# Mutations in a nanobody directed at an alphaproteobacterial virulence factor domain-containing protein

Target sequence: MQVTIIYWRDIPSQVVSGTGRKKSKIMLSDRFQEAIDMAAMRDKSHESSDYLEGWRKENLSEFDETAEDITASVASGLEAKFDDELLRSFVTNGGWETR

Starting nanobody sequence: QVQLVESGGGLAQAGGSLRLSCAASGRISSNYYMAWFRQPPGKEREFVAAGRWSRGRTYYADSVKGRFTISRDNAKNTVYLQMNSLKPEDTAVYYCAATKGPAVVFSDLYDYWGQGTQVTVSS

Residues are numbered sequentially along each chain, without antibody-specific numbering. No binding was measured; all structures and outcomes were computed.

The site on the virulence factor domain-containing protein combined strands and helices. Nanobody CDR3 lay across the strands, meeting hydrophobic residues (I6, V16, M27, W55) and basic ones (K25, R56, K57), and reached helical Q33 and L52. CDR2 and the framework approached the target near M41, H46, S49, Y51 and L52. Every mutation was made in the nanobody and compared with the parent, meaning the best design up to that point.

## L109F

L109 in CDR3 rested against target I6 and V16, with a backbone hydrogen bond to K25. Set against the parent, L109F was predicted to be a roughly equivalent binder and was not kept. Phenylalanine preserved these contacts and reached target K57, while the nanobody A103 backbone gained hydrogen bonds to target Y51 and W55. The site apparently accommodated a larger hydrophobe without rewarding it.

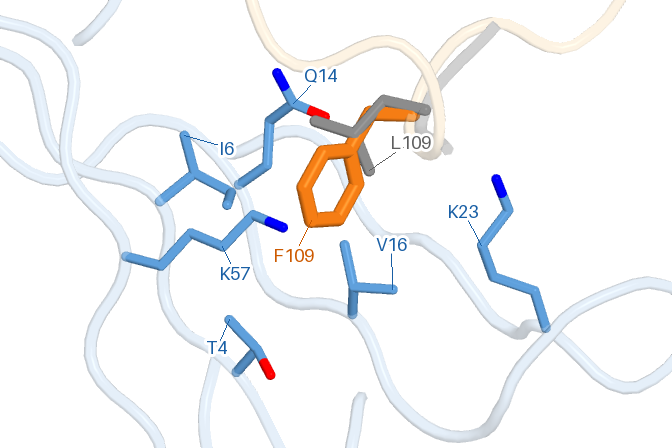
L109F near target I6, V16 and K57, with the old side chain gray, the new one orange and target residues blue. Each close-up shows one of several predicted models, with close polar atoms joined by dashes; the text follows the consensus of the predictions, so the two can differ.

## V105M and F106E

In CDR3, V105 contacted target L52, and F106 lay against W55, R56 and K57. The pair reduced predicted target engagement and was discarded. No reliable binding mode emerged. Glutamate might seem suited to the basic neighbors, but it cannot replace an aromatic face against tryptophan and the aliphatic stems of arginine and lysine. Neither mutation was isolated.

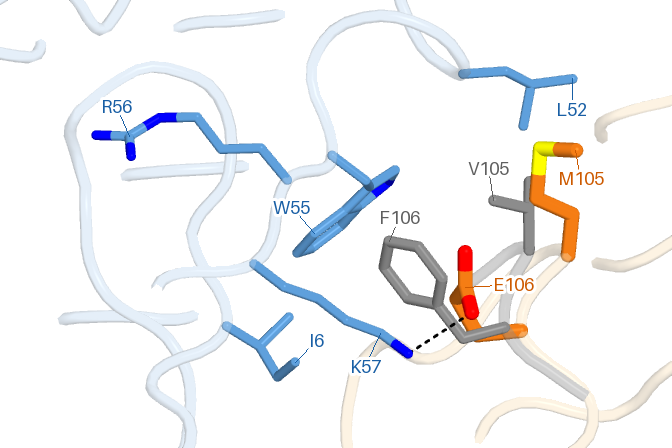
V105M and F106E with target L52, W55, R56 and K57.

## Y59R and F106S

Y59 in CDR2 touched target Y51, while F106 covered W55 through K57. The modelled interface was worse than the parent's, and the parent stood. The mutant could not be placed with confidence. Two aromatic contacts were exchanged for polar side chains at once, and either loss could have been responsible.

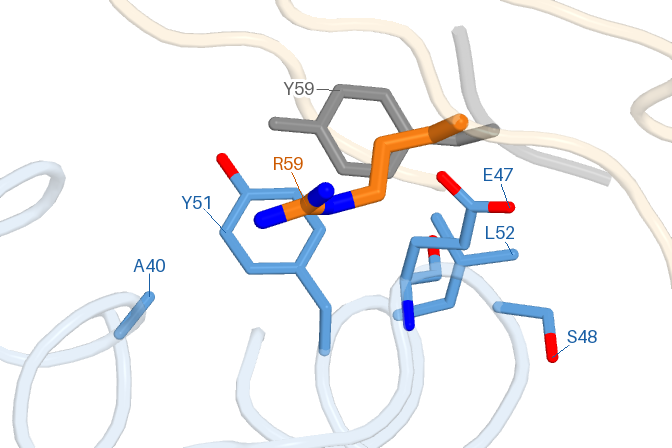
Y59R with target S48, Y51 and L52.

## A103G

A103 in CDR3 had no persistent contact with the target. A103G was approximately neutral for predicted binding and was not adopted. Glycine likewise made no lasting contact, although nanobody Y59 now reached target L52. The alanine methyl group seemed to contribute little.

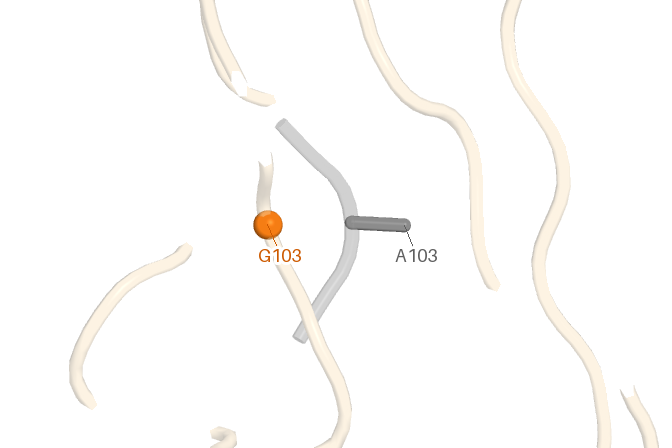
A103G, with no target residue close enough to be drawn.

## V105T and F106L

These mutations replaced the valine beside target L52 and the phenylalanine on W55, R56 and K57. The mutant's predicted binding underperformed the parent's, so it was dropped. Its position on the target was uncertain. Threonine puts a hydroxyl into a nonpolar contact and leucine lacks a flat ring, so even these conservative changes may have weakened packing.

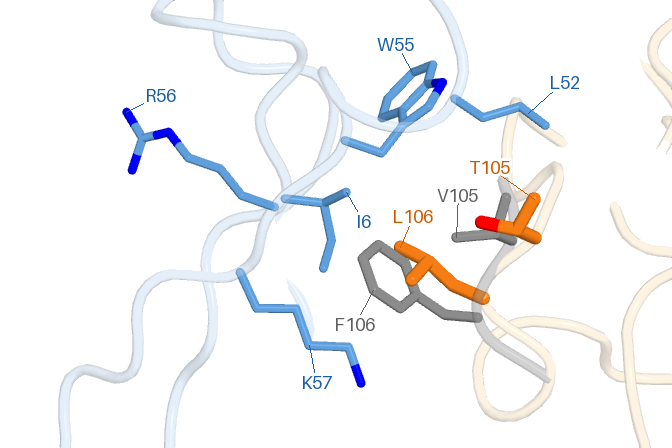
V105T and F106L with target L52, W55, R56 and K57.

## Y59N and F106L

Y59, next to target Y51, was changed together with F106, next to W55, R56 and K57. This mutant was predicted to bind more weakly than the parent and was rejected. Again, no dependable pose was found. Every F106 replacement had fared worse, suggesting a need for its ring, although each came with a second mutation.

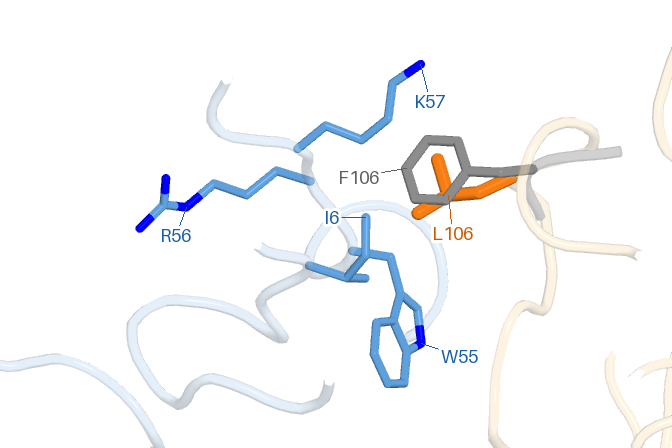
F106L with target I6, W55, R56 and K57.

## D108E and L109V

D108 in CDR3 formed a salt bridge with target K57 and a backbone hydrogen bond to K23; L109 contacted I6 and V16. Predicted target engagement improved, and this mutant became the parent.

E108 kept both interactions. V109 shifted its packing to target Q14 and retained the backbone bond to K25. Nanobody Y59 gained target L52, while nanobody D62 and P102 lost target S49 and Q33, respectively. A longer acid beside a smaller hydrophobe may have seated the loop better, but their contributions were not separated.

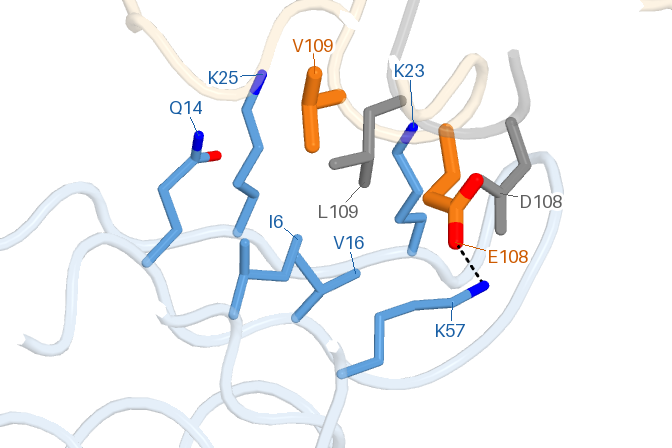
D108E and L109V with target I6, Q14, K23, K25 and K57.

## T58I and D111K

T58 in CDR2 only grazed target S48, whereas D111 in CDR3 formed a salt bridge with K25. The computed interface was poorer than the parent's, and neither mutation was kept. No convincing complex was obtained. Placing a lysine opposite K25 would turn attraction into repulsion, a plausible cause, though T58I may have contributed.

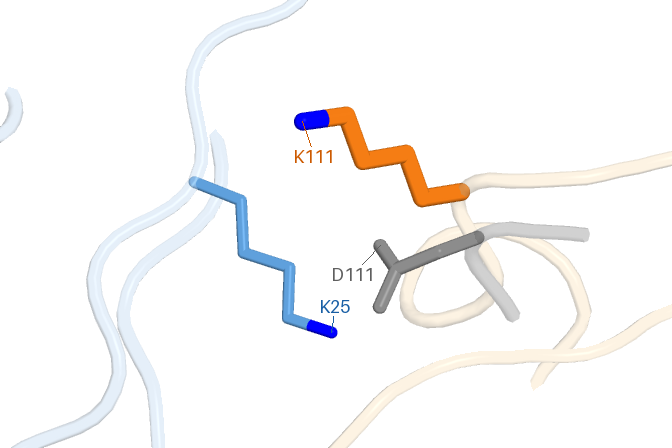
D111K with target K25.

## Y59L and G101I

Y59 now lay against target S48, Y51 and L52, and G101 in CDR3 brushed M27. The pair was strongly unfavorable for predicted binding and was discarded. The mutant had no well-defined pose. Leucine may have covered the helix less well than tyrosine, or isoleucine may have disturbed a turn that relied on glycine's small size and flexibility.

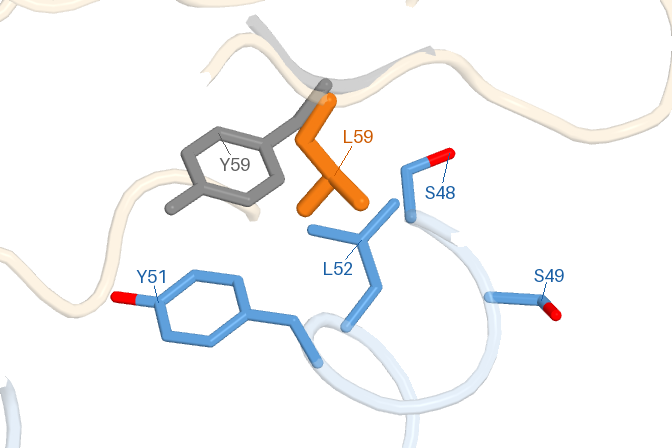
Y59L with target S48, Y51 and L52, the mutant laid onto the earlier design's pose.

## G101Y and D111K

This mutant altered the glycine near target M27 and the aspartate paired with K25. Its predicted binding fell far short of the parent's, and it was not retained. The pose was again unresolved. Both mutants with a bulky residue 101 suffered large losses, consistent with limited room there, although the charge reversal confounded this one.

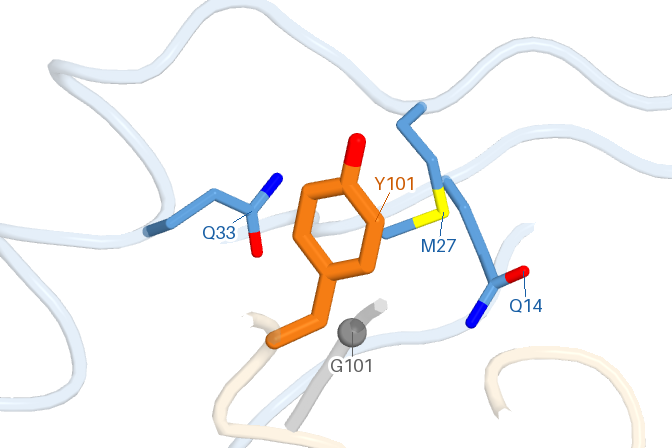
G101Y with target Q14, M27 and Q33.

## V105L

V105 sat against target L52. Compared with the parent, V105L was predicted to bind about equally and was not carried forward. Leucine made the same contact, suggesting that either aliphatic side chain suited this spot.

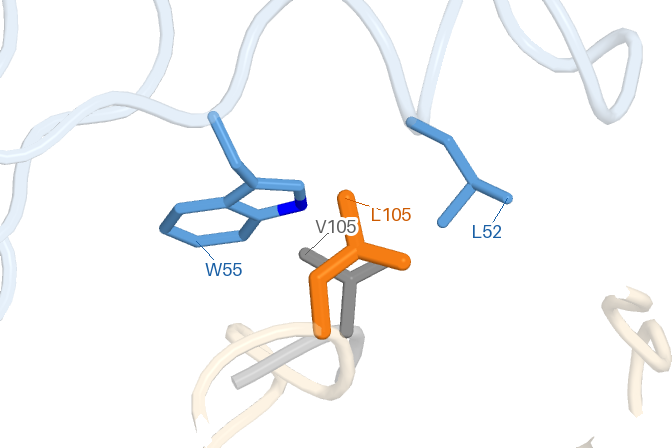
V105L with target L52 and W55.

## P102M

In the parent, P102 of CDR3 contacted target W55. P102M improved predicted engagement and became the new parent.

Methionine kept W55 and also reached helical Q33 and I36. Its long, flexible, nonpolar chain probably filled space that proline could not. Nearby backbone hydrogen bonds rearranged: nanobody Y110 gained one to target K25, while E108 and V109 lost theirs to target K23 and K25.

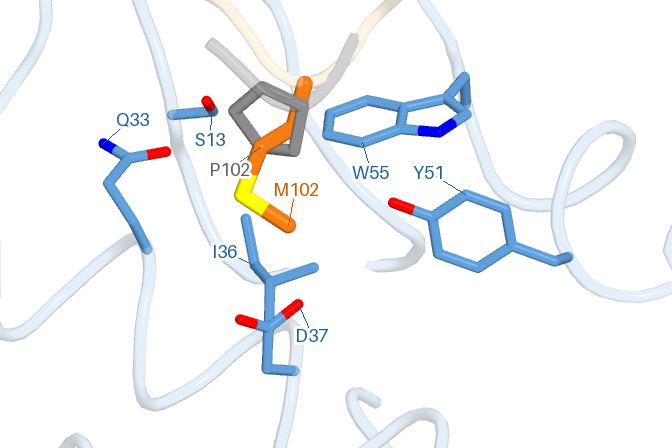
P102M with target Q33, I36 and W55.

## Y59R and M102W

Y59 contacted target S48, Y51 and L52, and M102 contacted Q33, I36 and W55. The predicted interface was far worse than that of the parent, which was retained.

R59 stayed on target Y51 and L52 and hydrogen-bonded to the H46 backbone, but lost S48. W102 kept Q33 and W55 while trading I36 for D37. Nanobody K100 and V105 gained target M27 and W55, respectively. The rigid indole may have fitted poorly, or arginine may have been an inadequate substitute for tyrosine.

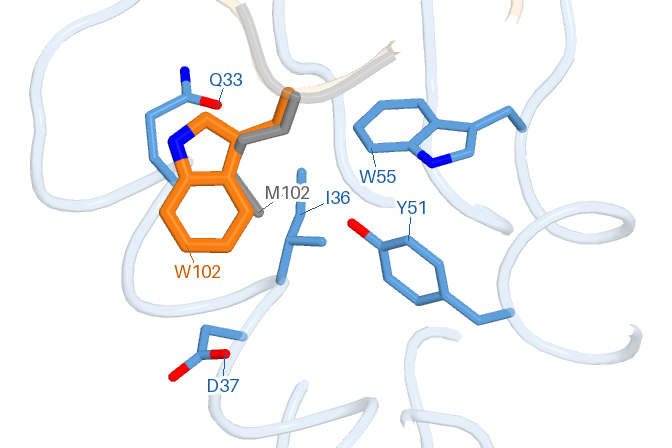
M102W with target Q33, I36, D37 and W55.

## V109H

V109 leaned on target Q14. V109H was strongly unfavorable for predicted binding and was rejected. Histidine kept that contact and added a hydrogen bond to Q14; nanobody E108 regained its backbone bond to target K23, and Y110 lost its bond to K25. Because phenylalanine had been tolerated in an earlier parent, polarity near target I6 seemed a likelier problem than size.

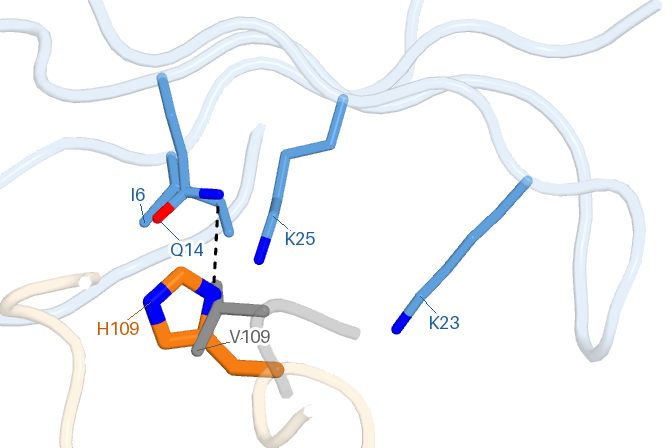
V109H with target I6, Q14, K23 and K25.

## Y33N and A103V

Y33 in CDR1 had no persistent target contact, and A103 by now touched target W55. The mutant outperformed the parent in predicted binding and replaced it.

N33 remained out of steady contact. V103 packed against target Y51 and formed backbone hydrogen bonds to Y51 and W55. Nanobody R52 and R55 gained salt bridges to target D37, and framework F47 regained target L52, while Y110 lost its backbone bond to target K25. Valine may have settled the loop against Y51, but an indirect effect of Y33N could not be excluded.

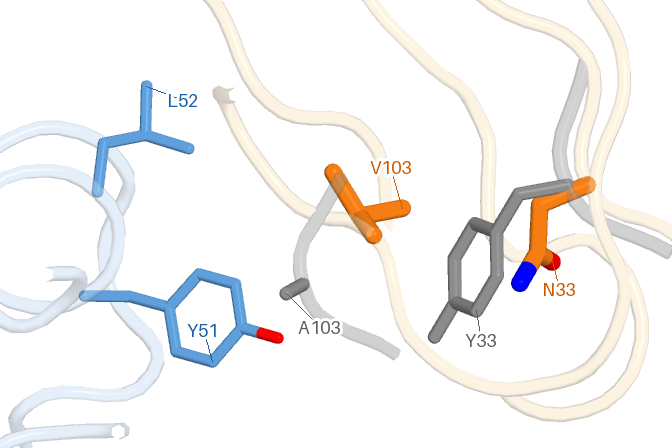
Y33N and A103V with target Y51 and L52, the old binder laid onto the new pose.

## T99N

T99 in CDR3 hydrogen-bonded to target K25. T99N was predicted to be about as strong a binder as the parent and was not kept. Asparagine made no stable contact, so the bond appeared dispensable, perhaps because nanobody D111 also engaged K25.

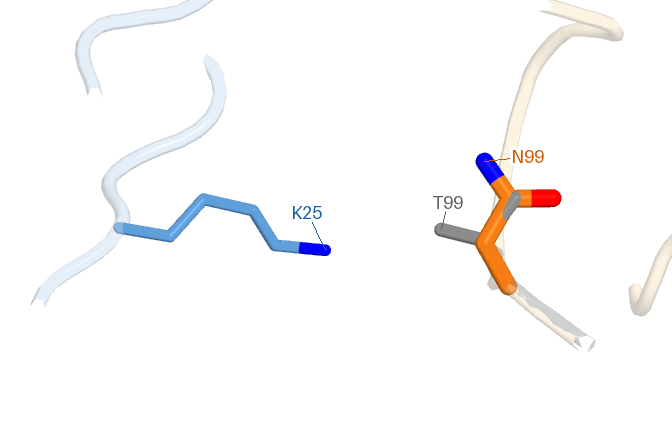
T99N with target K25.

## R52K and V103H

R52 in CDR2 formed a salt bridge with target D37, and V103 engaged Y51 and W55. Predicted engagement dropped sharply, and the mutant was discarded. K52 only skimmed D37 and Y51. H103 lacked the backbone bonds and Y51 packing, retaining only marginal contact with W55, and nanobody M102 lost target I36. The larger, polar ring may have displaced the loop.

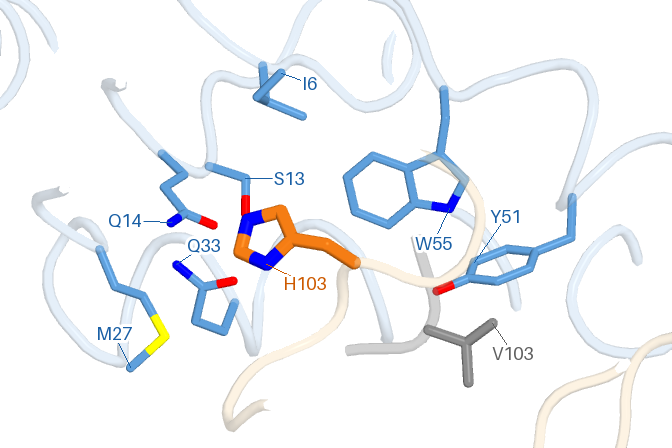
V103H with target M27, Q33, Y51 and W55.

## R52K and K100Q

R52 paired with target D37, while K100 in CDR3 made glancing contact with M27. The modelled interface was similar to that of the parent, which stayed in place. K52 lost the salt bridge, and Q100 remained at the edge of M27. Tolerance of R52K here pointed to V103H as the main cause of the preceding loss.

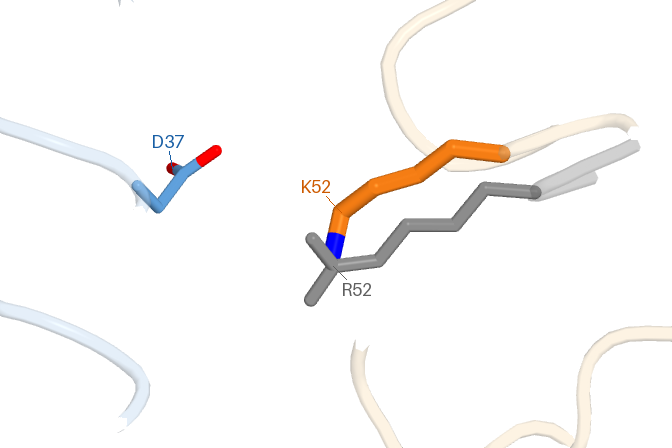
R52K with target D37.

## R55T and T99I

R55 in CDR2 formed a salt bridge with target D37, and T99 hydrogen-bonded to K25. The pair was roughly neutral for predicted binding and was not adopted. Neither new residue held a target contact. Nanobody R52 may have sufficed at D37, although removing both arginines was not tested.

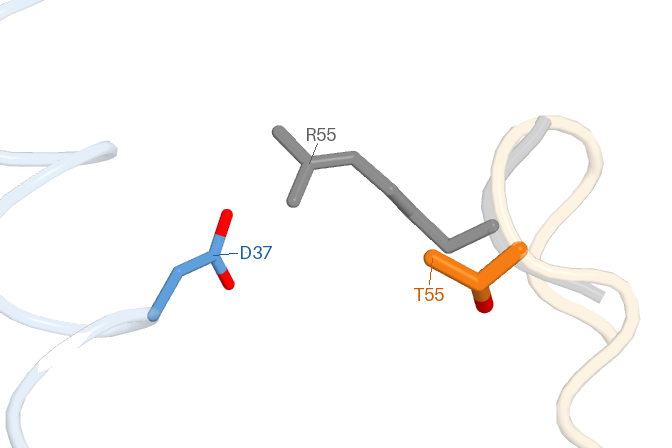
R55T with target D37.

## Final design and site preferences

The best design carried Y33N, P102M, A103V, D108E and L109V. Its interface was confidently modelled, and its predicted binding was far better than that of the starting nanobody.

Final sequence: QVQLVESGGGLAQAGGSLRLSCAASGRISSNYNMAWFRQPPGKEREFVAAGRWSRGRTYYADSVKGRFTISRDNAKNTVYLQMNSLKPEDTAVYYCAATKGMVVVFSEVYDYWGQGTQVTVSS

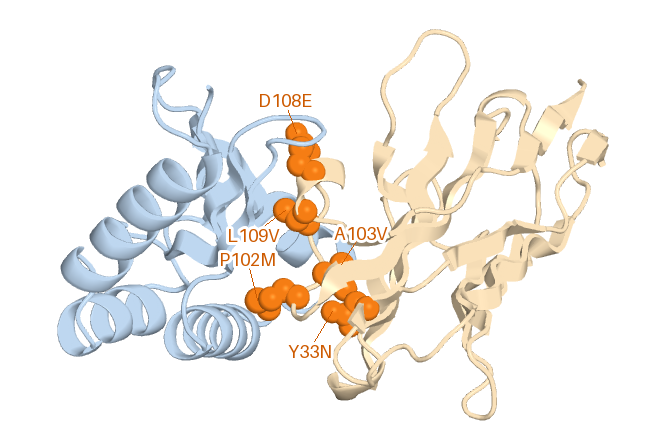
The final complex, with the target pale blue, the nanobody pale orange and side chains differing from the start as orange spheres.

The predictions favored a largely nonpolar CDR3 surface over target Y51, L52 and W55. On the nanobody, this meant flexible methionine at 102 reaching target I36, compact valine at 103, valine or leucine at 105, and a hydrophobe at 109 near target I6 and Q14. They also supported keeping G101, aromatic Y59 and F106, and acids at 108 and 111 opposite target K57 and K25, although this evidence came from paired mutations. The T99 hydrogen bond and either single salt bridge to target D37 appeared expendable.

The predictions disfavored histidine at 109 and, with less certain attribution, histidine at 103, bulk at 101, tryptophan at 102, lysine at 111 and loss of either aromatic ring. At this site, close nonpolar fit bordered by complementary charges appeared to matter more than additional side-chain hydrogen bonds.